Notebook on a three-helix minibinder against an Enterobacteriaceae antirestriction protein

The target is an antirestriction protein from Enterobacteriaceae; the sequence used here may be only one domain of it. Proteins of this kind help incoming DNA escape a bacterium's restriction enzymes.

Target sequence: MLDIKTISVREVSHSKRTCFYPAAFSGAFILGETMILNFMRNHSDNYDGGRWKYFSCTNGAFFSAPENETYRLSLPNYFQESVSGKVAGIIAMIYALSNLSGVADDKGFHNLTEYLVHKYNLLWQYVNTLSSEEYGQIKRACD

The starting design is a 64-residue minibinder with three helices.

Starting binder sequence: MSELEKFQDEVLEKSLKLFKEKGIVFNKEEFDDEDSDSAYGAKLNKEGSKAVKEIRKEINKLIQ

This is the structural model for those sequences.
């Protein structure tokens, strides 16, 4: 394995939770958070709200994860699998970043678009370091 | 529906405007600082947190 920069992840401290989605989505944070929550409501039949954990990657990526160990996901591209809360949260974040960057681009918000695309790319860099199973689940969910 | 899209656009435009007006600044090193209790890091995150709460309050007026 090449000696490539390691991407570590840590849970965001309680004092920084209010600023998590602003850090993840910049000025689009209200809509971004709403998209994350709606992703789970729309696509997981065992999601019932609850607490979320928030994660910061050393490369600058962010993701959140709903608290349960396992969620059943059913997506429009026919992905239907049970995944961990971490994997569910990463998929939700990728969907939100992709959708928001498209909306920002359509409206001509170029700085916001660049920010969101950058966070999207950084998150995929982290995803590349995950186990085969996690990576495969995320790739199939986002295909 | 175009009505839902208009509402989402309004939320996005207003939150972006308020975010810029509040001058919210997060940098990765400070956000990721494991010594989050440092006076500098804690102060900046508290000021950002306060501004974020104000933006959420203003946007909630649009929703409710």
């Amino acid at each position: 394995m090449l000696d490539i920069k390691t991407i570590s992840v840590r849970e965001v401290s309680h004092s920084k939770r209010t600023c998590f989605y602003p850090a993840a989505f910049s000025g689009a944070f209200i809509l971004g958070e709403t998209m994350i929550l709606n992703f789970m409501r729309n696509h997981s039949d065992n999601y019932d709200g609850g607490r979320w954990k928030y994660f910061s990657c050393t490369n600058g990526a962010f993701f959140s994860a709903p608290e349960n160990e396992t969620y059943r996901l059913s997506l429009p591209n026919y992905f239907q699998e049970s995944v961990s809360g971490k994997v569910a949260g990463i998929i939700a974040m990728i969907y939100a970043l992709s959708n928001l960057s498209g909306v920002a681009d359509d409206k001509g918000f170029h700085n916001l678009t660049e920010y969101l695309v950058h966070k999207y790319n950084l998150l995929w860099q982290y995803v590349n370091t995950l186990s085969s199973e996690e990576y495969g689940q995320i790739k199939r969910a986002c295909d | 529906m175009s009505e839902l899209e208009k509402f989402q656009d309004e939320v996005l435009e207003k939150s972006l405007k308020l975010f810029k007006e509040k001058g919210i600044v997060f940098n990765k090193e400070e956000f990721d600082d494991e010594d989050s209790d440092s006076a500098y890091g804690a102060k900046l995150n508290k000021e950002g947190s306060k501004a974020v709460k104000e933006i959420r309050k203003e946007i909630n007026k649009l929703i409710q």

Helix 1 of the binder lies along a mostly greasy stretch of the target. Its L12 rests on target A28 and F109, L16 reaches G27, F109 and L112, and F19 covers P22, S26, G27 and F29. At the charged edge, binder D9 and E13 both pair with target K107. Helix 2 brings in F31, which fills a pocket formed by V12, K16, C19, F20, A23 and F62 of the target. Helix 3 lays V52, I55, R56 and I59 over T18, P22, F29 and I30, and R56 also forms a salt bridge with target E33.

Every structure and every effect on binding described here is a model's computed estimate, plausible perhaps, but never measured at the bench. Each step tries two swaps together on the best design so far.

Step 1 makes two swaps, F to L at position 19 and D to A at position 32. F19, in helix 1, covers target P22, S26, G27 and F29. D32, in helix 2, bonds through its backbone to R10 and hydrogen-bonds to S56. The pair is predicted to diminish binding sharply, and the model finds no placement of the binder it can trust. Leucine lacks the aromatic ring and alanine cannot replace the bond to S56, so either loss may matter; the starting design stays.

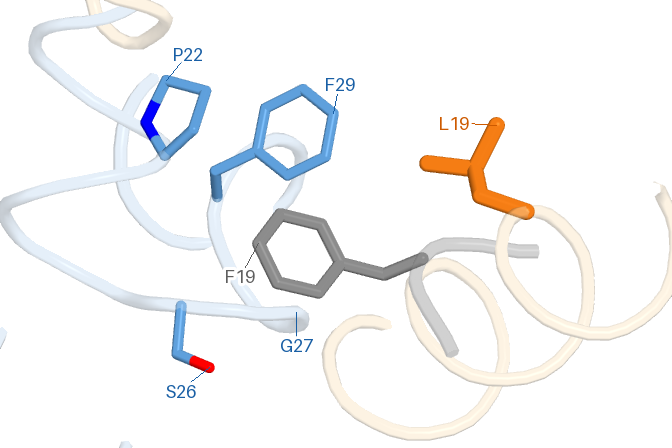
F19 (gray) and its replacement L19 (orange), laid onto the earlier design's pose, near target P22, S26, G27 and F29 (blue). Only one of the repeated predictions is pictured each time, with dashes for its possible hydrogen bonds; the text counts only contacts that most of the models share.

Step 2 turns to helix 1 again, with L to K at position 12 and E to R at position 13. L12 sits against target A28 and F109, while E13 touches K107 and F109 and forms a salt bridge with K107. Binding is predicted to diminish by a large margin, again without a reliable pose. A likely reason is charge: K12 would bring one to a greasy site, and R13 would set positive against positive at K107. The two effects cannot be separated, and the starting design is kept.

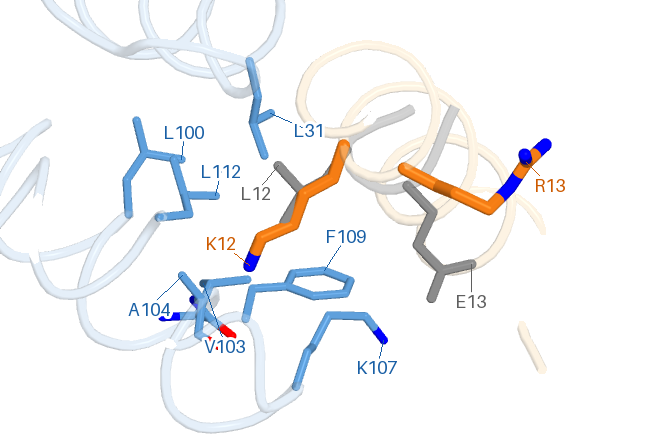
K12 and R13 in place of L12 and E13, laid onto the earlier design's pose, near target A104, K107, F109 and L112.

Step 3 pairs M to Q at position 1 with V to T at position 52. M1, in the loop before helix 1, has no steady contact with the target; V52, in helix 3, rests on T18, P22 and F29. Together these swaps are predicted to boost binding plainly, and the new version becomes the best design so far. T52 keeps all three of V52's neighbors and Q1 still touches nothing steadily, so the contacts do not explain the gain.

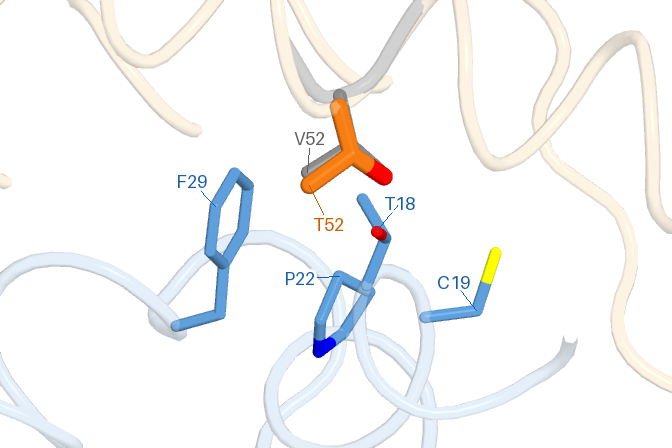
T52 in place of V52, near target T18, C19, P22 and F29.

Step 4 swaps E to K at position 10 and R to Y at position 56. E10, in helix 1, has no steady target contact. R56, in helix 3, lies over F29 and I30 and pairs with E33. No real change in binding is predicted, so the best design so far stands. Y56 still covers F29 and I30 and exchanges the salt bridge for a hydrogen bond to E33, which may be enough to compensate.

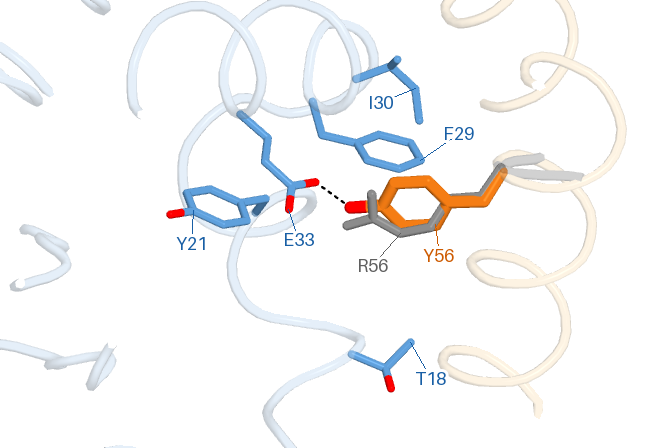
Y56 in place of R56, near target F29, I30 and E33.

Step 5 changes two greasy residues, F to L at position 31 and I to L at position 59. F31, in helix 2, fills the pocket of V12, K16, C19, F20, A23 and F62, and its backbone bonds to K16; I59, in helix 3, leans on I30. Binding is predicted to drop steeply, with no dependable pose to examine. Leucine is smaller than phenylalanine and has no ring, so the pocket may be left underfilled, though I59 changes too. Neither swap is carried forward.

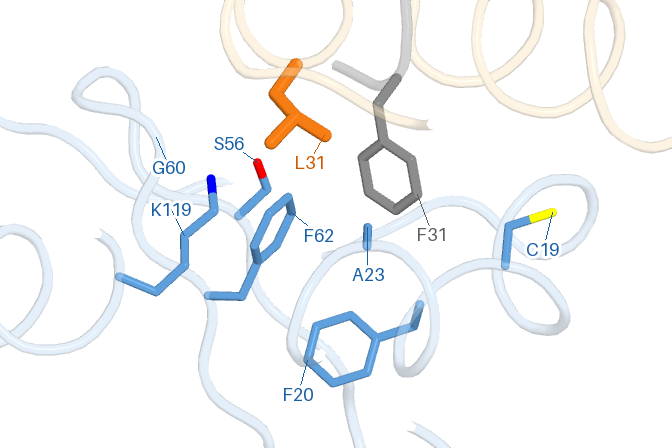
L31 in place of F31, laid onto the earlier design's pose, near target C19, F20, A23 and F62.

Step 6 swaps K to Q at position 28 and D to E at position 33. K28, in helix 2, hydrogen-bonds to the backbone of T58 and lies along T58, N59 and G60. D33, in the loop after that helix, bonds to K16 through its own backbone. The predicted effect on binding is negligible, and the best design so far remains. Q28 now rests on F62 instead, while E33 keeps the backbone bond, which a change of side chain need not disturb.

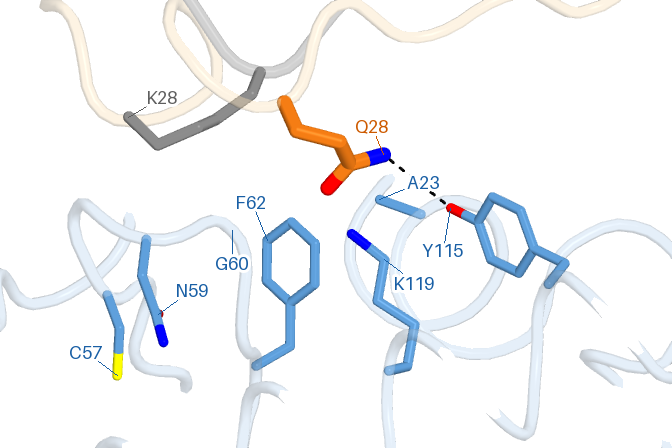
Q28 in place of K28, near target N59, G60 and F62.

Step 7 tries Q to F at position 8 and R to M at position 56. Q8, in helix 1, rests on L31; R56 covers F29 and I30 and pairs with E33. This combination is predicted to diminish binding severely, and it is dropped. F8 still meets L31, but M56 only grazes F29 and I30, V11 moves from I30 to L31, and E13 loses its salt bridge with K107. Methionine has no charge to offer E33, which probably contributes.

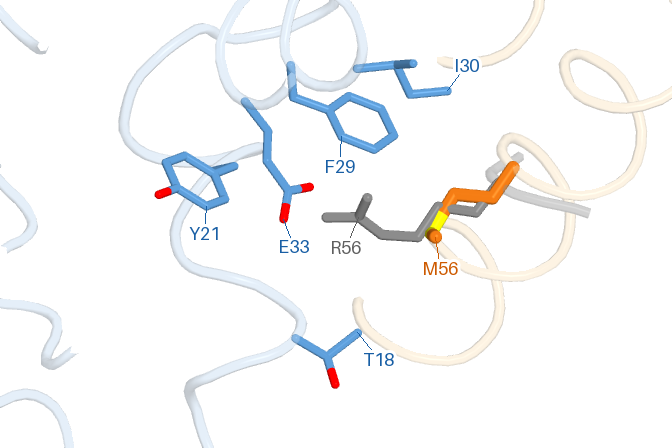
M56 in place of R56, near target F29, I30 and E33.

Step 8 swaps E to Q at position 13 and F to Y at position 31. E13 holds K107 by a salt bridge and touches F109; F31 fills its six-residue pocket and bonds to K16 through its backbone. The pair is predicted to diminish binding plainly, so the best design so far is unchanged. Q13 keeps only F109, and D9 loses its packing against K107. Y31 keeps V12, K16 and F62 but gives up C19, F20, A23 and the backbone bond. Tyrosine's added hydroxyl may suit this greasy pocket poorly, and uncharged Q13 cannot pair with K107.

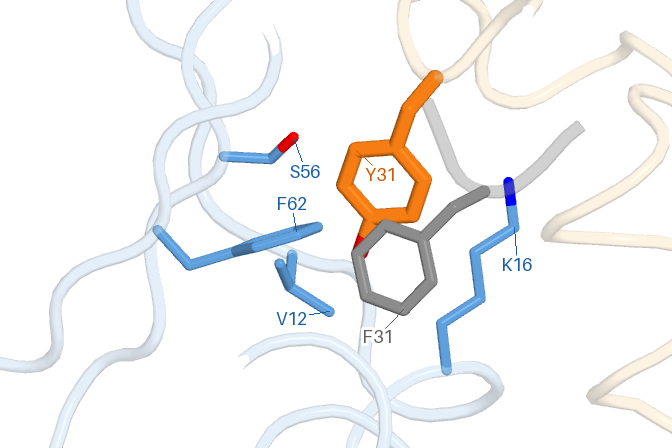
Y31 in place of F31, with the old binder laid onto the new pose, near target V12, K16, S56 and F62.

Step 9 works in helix 3, with N to T at position 45 and I to F at position 59. N45 only brushes K16 and C19, and I59 sits on I30. A large loss of binding is predicted, and the swaps are set aside. Yet T45 still brushes K16 and C19, adding S15, and F59 still sits on I30. These contacts give no clear reason for the drop.

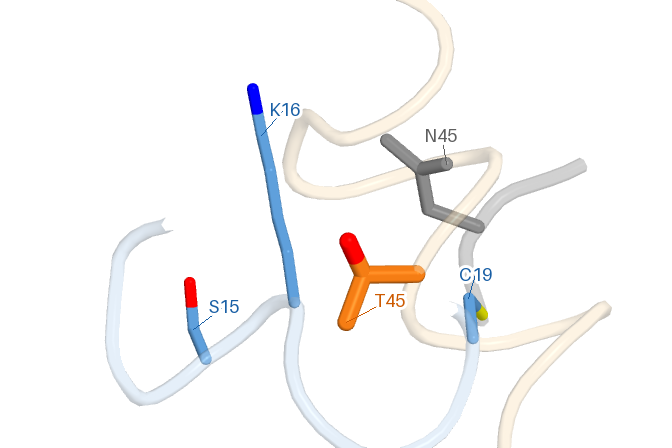
T45 in place of N45, near target S15, K16 and C19.

Step 10 stays in helix 3, with K to T at position 53 and I to V at position 55. K53 lies against T18 and I55 against F29. The model predicts much weaker binding and offers no pose worth reading, so the best design so far holds. Both new side chains are smaller and may cover less of the target, but which one matters cannot be told.

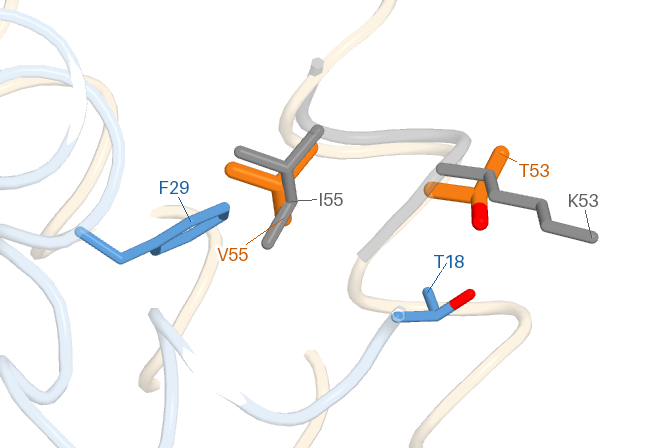
T53 and V55 in place of K53 and I55, near target T18 and F29.

Step 11 swaps F to W at position 19 and E to Q at position 30. F19 lies over S26, G27 and F29 in the current pose, and E30, in helix 2, bonds to K16 through its backbone. Binding is predicted to stay about level, and neither swap is adopted. W19 covers P22, S26, G27 and F29 and adds a hydrogen bond to S26, while Q30 keeps the backbone bond. A second large aromatic side chain seems to be accommodated here.

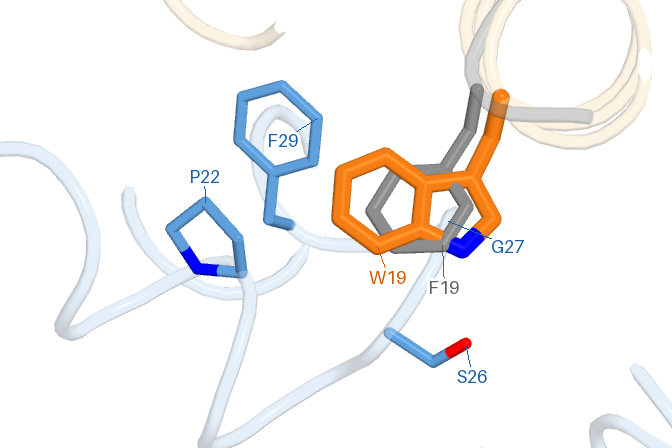
W19 in place of F19, near target P22, S26, G27 and F29.

Step 12 pairs G to L at position 48 with K to Y at position 53, both in helix 3. G48 merely skims C19; K53 rests on T18. Together they are predicted to diminish binding, clearly though not drastically, and are not kept. L48 gains a firm contact with C19, but Y53 has no steady contact, and S49 and T52 both lose T18. F26 trades P22 for F62, and K28 gains hydrogen bonds to S56 and to the backbone of C57. The bulk of L48 may push neighbors away from T18.

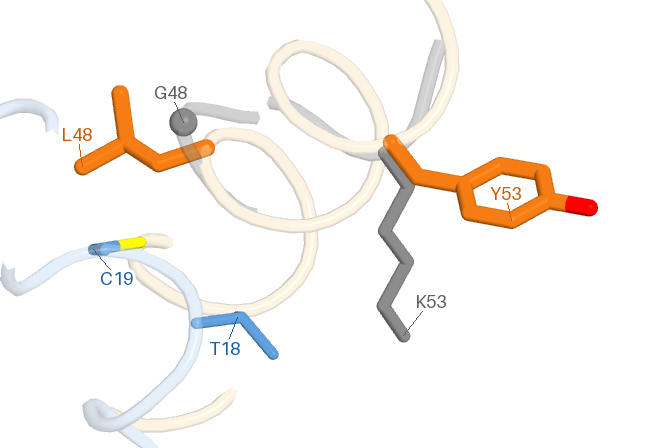
L48 and Y53 in place of G48 and K53, near target T18 and C19.

Step 13 brings in two lysines, L to K at position 12 and R to K at position 56. L12 touches A28 and F109; R56 covers F29 and I30 and pairs with E33. Binding is predicted to fall heavily, with no pose the model can stand behind, and the best design so far stays. K56 keeps the positive charge, so charged K12 at a greasy site is the more obvious suspect, though the pair leaves this unproven.

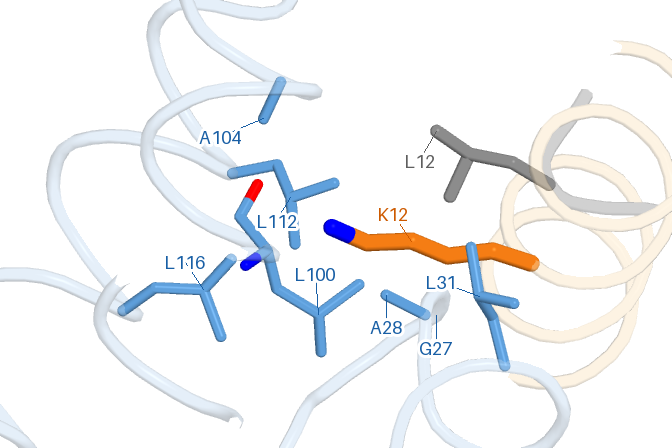
K12 in place of L12, laid onto the earlier design's pose, near target A28, L31, A104 and L112.

Step 14 swaps N to I at position 45 and I to Y at position 63, both in helix 3. N45 has only light contact with K16 and C19, and I63 has none that is steady. This pair is predicted to boost binding plainly, and it becomes the best design so far. I45 now rests firmly on K16, and Y63 lightly touches I30 and T34. Larger, greasier I45 may bury more surface than asparagine did, but the share owed to each swap is unknown.

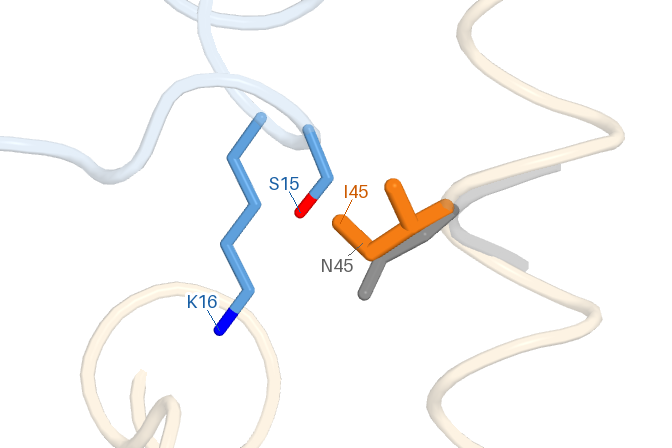
I45 in place of N45, near target S15 and K16.

Step 15 tries R to Y at position 56 again, now with Y to F at position 63. R56 covers F29 and I30 and pairs with E33; Y63 lightly touches I30 and T34. The combination is predicted to diminish binding greatly, and it is left behind. Y56 reaches T18, P22, F29 and I30 and hydrogen-bonds to E33, and F63 sits on I30. Elsewhere, E13 loses its salt bridge with K107 and F31 lets go of K16 and A23. Those distant losses may outweigh the local gains.

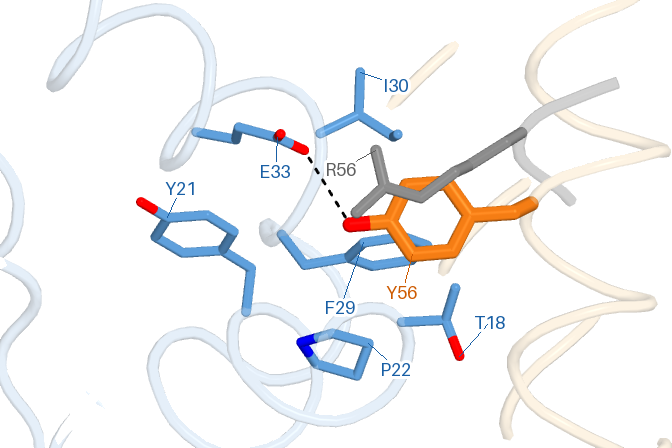
Y56 in place of R56, near target T18, P22, F29, I30 and E33.

Step 16 swaps L to V at position 16 and E to D at position 47. L16, in helix 1, shares a backbone-to-backbone hydrogen bond with G27 and rests on G27, F109 and L112. E47, in helix 3, has no steady contact. Hardly any difference in binding is predicted, and the best design so far stays. Smaller V16 loses L112 but keeps the rest, and E34 gains contact with R10.

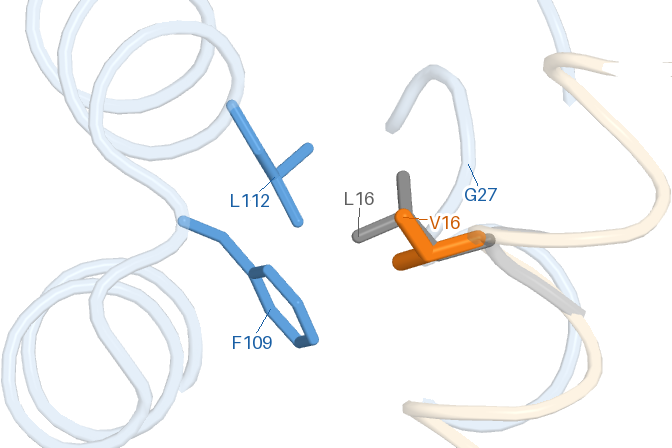
V16 in place of L16, near target G27, F109 and L112.

Step 17 swaps D to E at position 32 and S to A at position 49. D32 hydrogen-bonds to S56, and S49, in helix 3, rests on T18. Predicted binding is essentially unchanged, so neither swap is taken up. E32 gives up S56 but hydrogen-bonds to the backbone of T58, touches T58 and bonds to R10 through its backbone; A49 still rests on T18. Longer glutamate, with the same charge, appears to find a substitute partner.

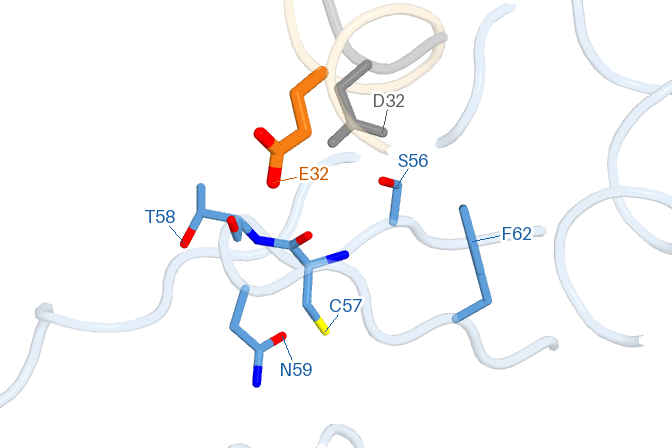
E32 in place of D32, near target S56, C57 and T58.

Step 18 swaps L to M at position 12 and E to I at position 34. L12 rests on A28 and F109, while E34, in the loop after helix 2, just reaches R10, S13 and K16. The pair is predicted to diminish binding by a wide margin, and it is not kept. The whole binder shifts. M12 touches A28, L31, V103, A104, F109 and L112, and I34 settles on V12, C19, A23 and F62. E5 takes over the salt bridge with K107 from E13, V11 gains L31, S15 gains packing on G27, and F26 loses C19 and A23. Greasy I34 may compete for the pocket that F31 and F26 use.

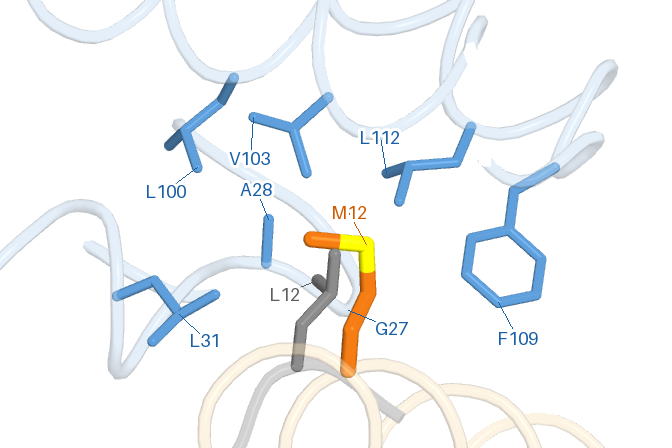
M12 in place of L12, near target A28, L31, V103, F109 and L112.

Step 19 swaps L to S at position 12 and I to V at position 55. L12 touches A28 and F109; I55 lies on F29. Binding is predicted to be far weaker, and the model cannot settle on a pose. Serine is small and polar, a poor match for greasy surroundings, though V55 may also contribute. The best design so far is unchanged.

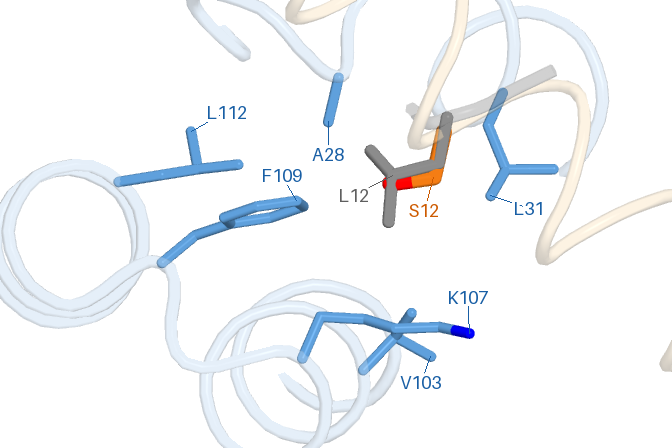
S12 in place of L12, near target A28, L31, F109 and L112.

The best design overall is therefore the one from step 14. It carries Q1, I45, T52 and Y63, and is predicted to bind far better than the starting design.

Final binder sequence: QSELEKFQDEVLEKSLKLFKEKGIVFNKEEFDDEDSDSAYGAKLIKEGSKATKEIRKEINKLYQ

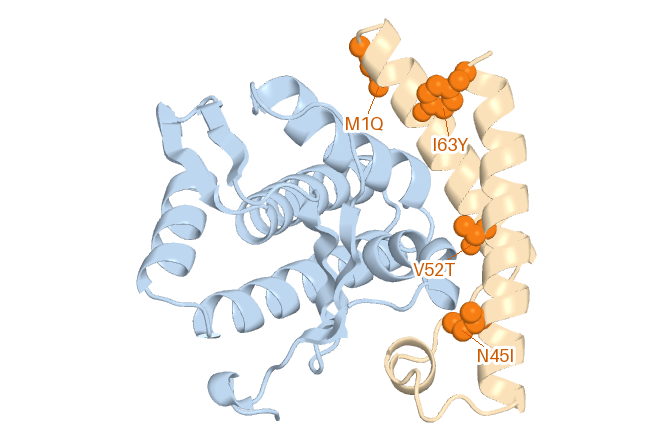
The whole final complex, with the target in pale blue, the binder in pale orange and the side chains that differ from the start as orange spheres.

What does this target want from a binder? The predictions favor a greasy helix 1 with a negatively charged edge. Position 12 looks the most demanding: K, M and S all come with large predicted losses, so leucine is the safe choice, although every test had a partner swap. Position 13 favors glutamate facing target K107, since both Q and R appear in losing pairs. Position 19 seems to want a large aromatic side chain, with F or W acceptable.

In helix 2, position 31 favors phenylalanine for the pocket around C19, F20, A23 and F62; L and Y both accompany losses. In helix 3, I55 and I59 are best left alone, again with the doubt that paired swaps bring. Position 56 favors arginine, which covers F29 and I30 and pairs with E33. Tyrosine there is neutral in one pairing and costly in another, so it depends on context or on its partner. Isoleucine at 45 and threonine at 52 belong to the pairs predicted to help.

Some positions look forgiving: Q at 28, V at 16, E at 32 and A at 49 all pass with little predicted change. The things to avoid are charge or polarity at position 12, loss of the negative charge facing K107, and a smaller or more polar side chain in the F31 pocket. A new contact alone is no guarantee, as I34 and L48 both gain contacts in designs predicted to bind less well.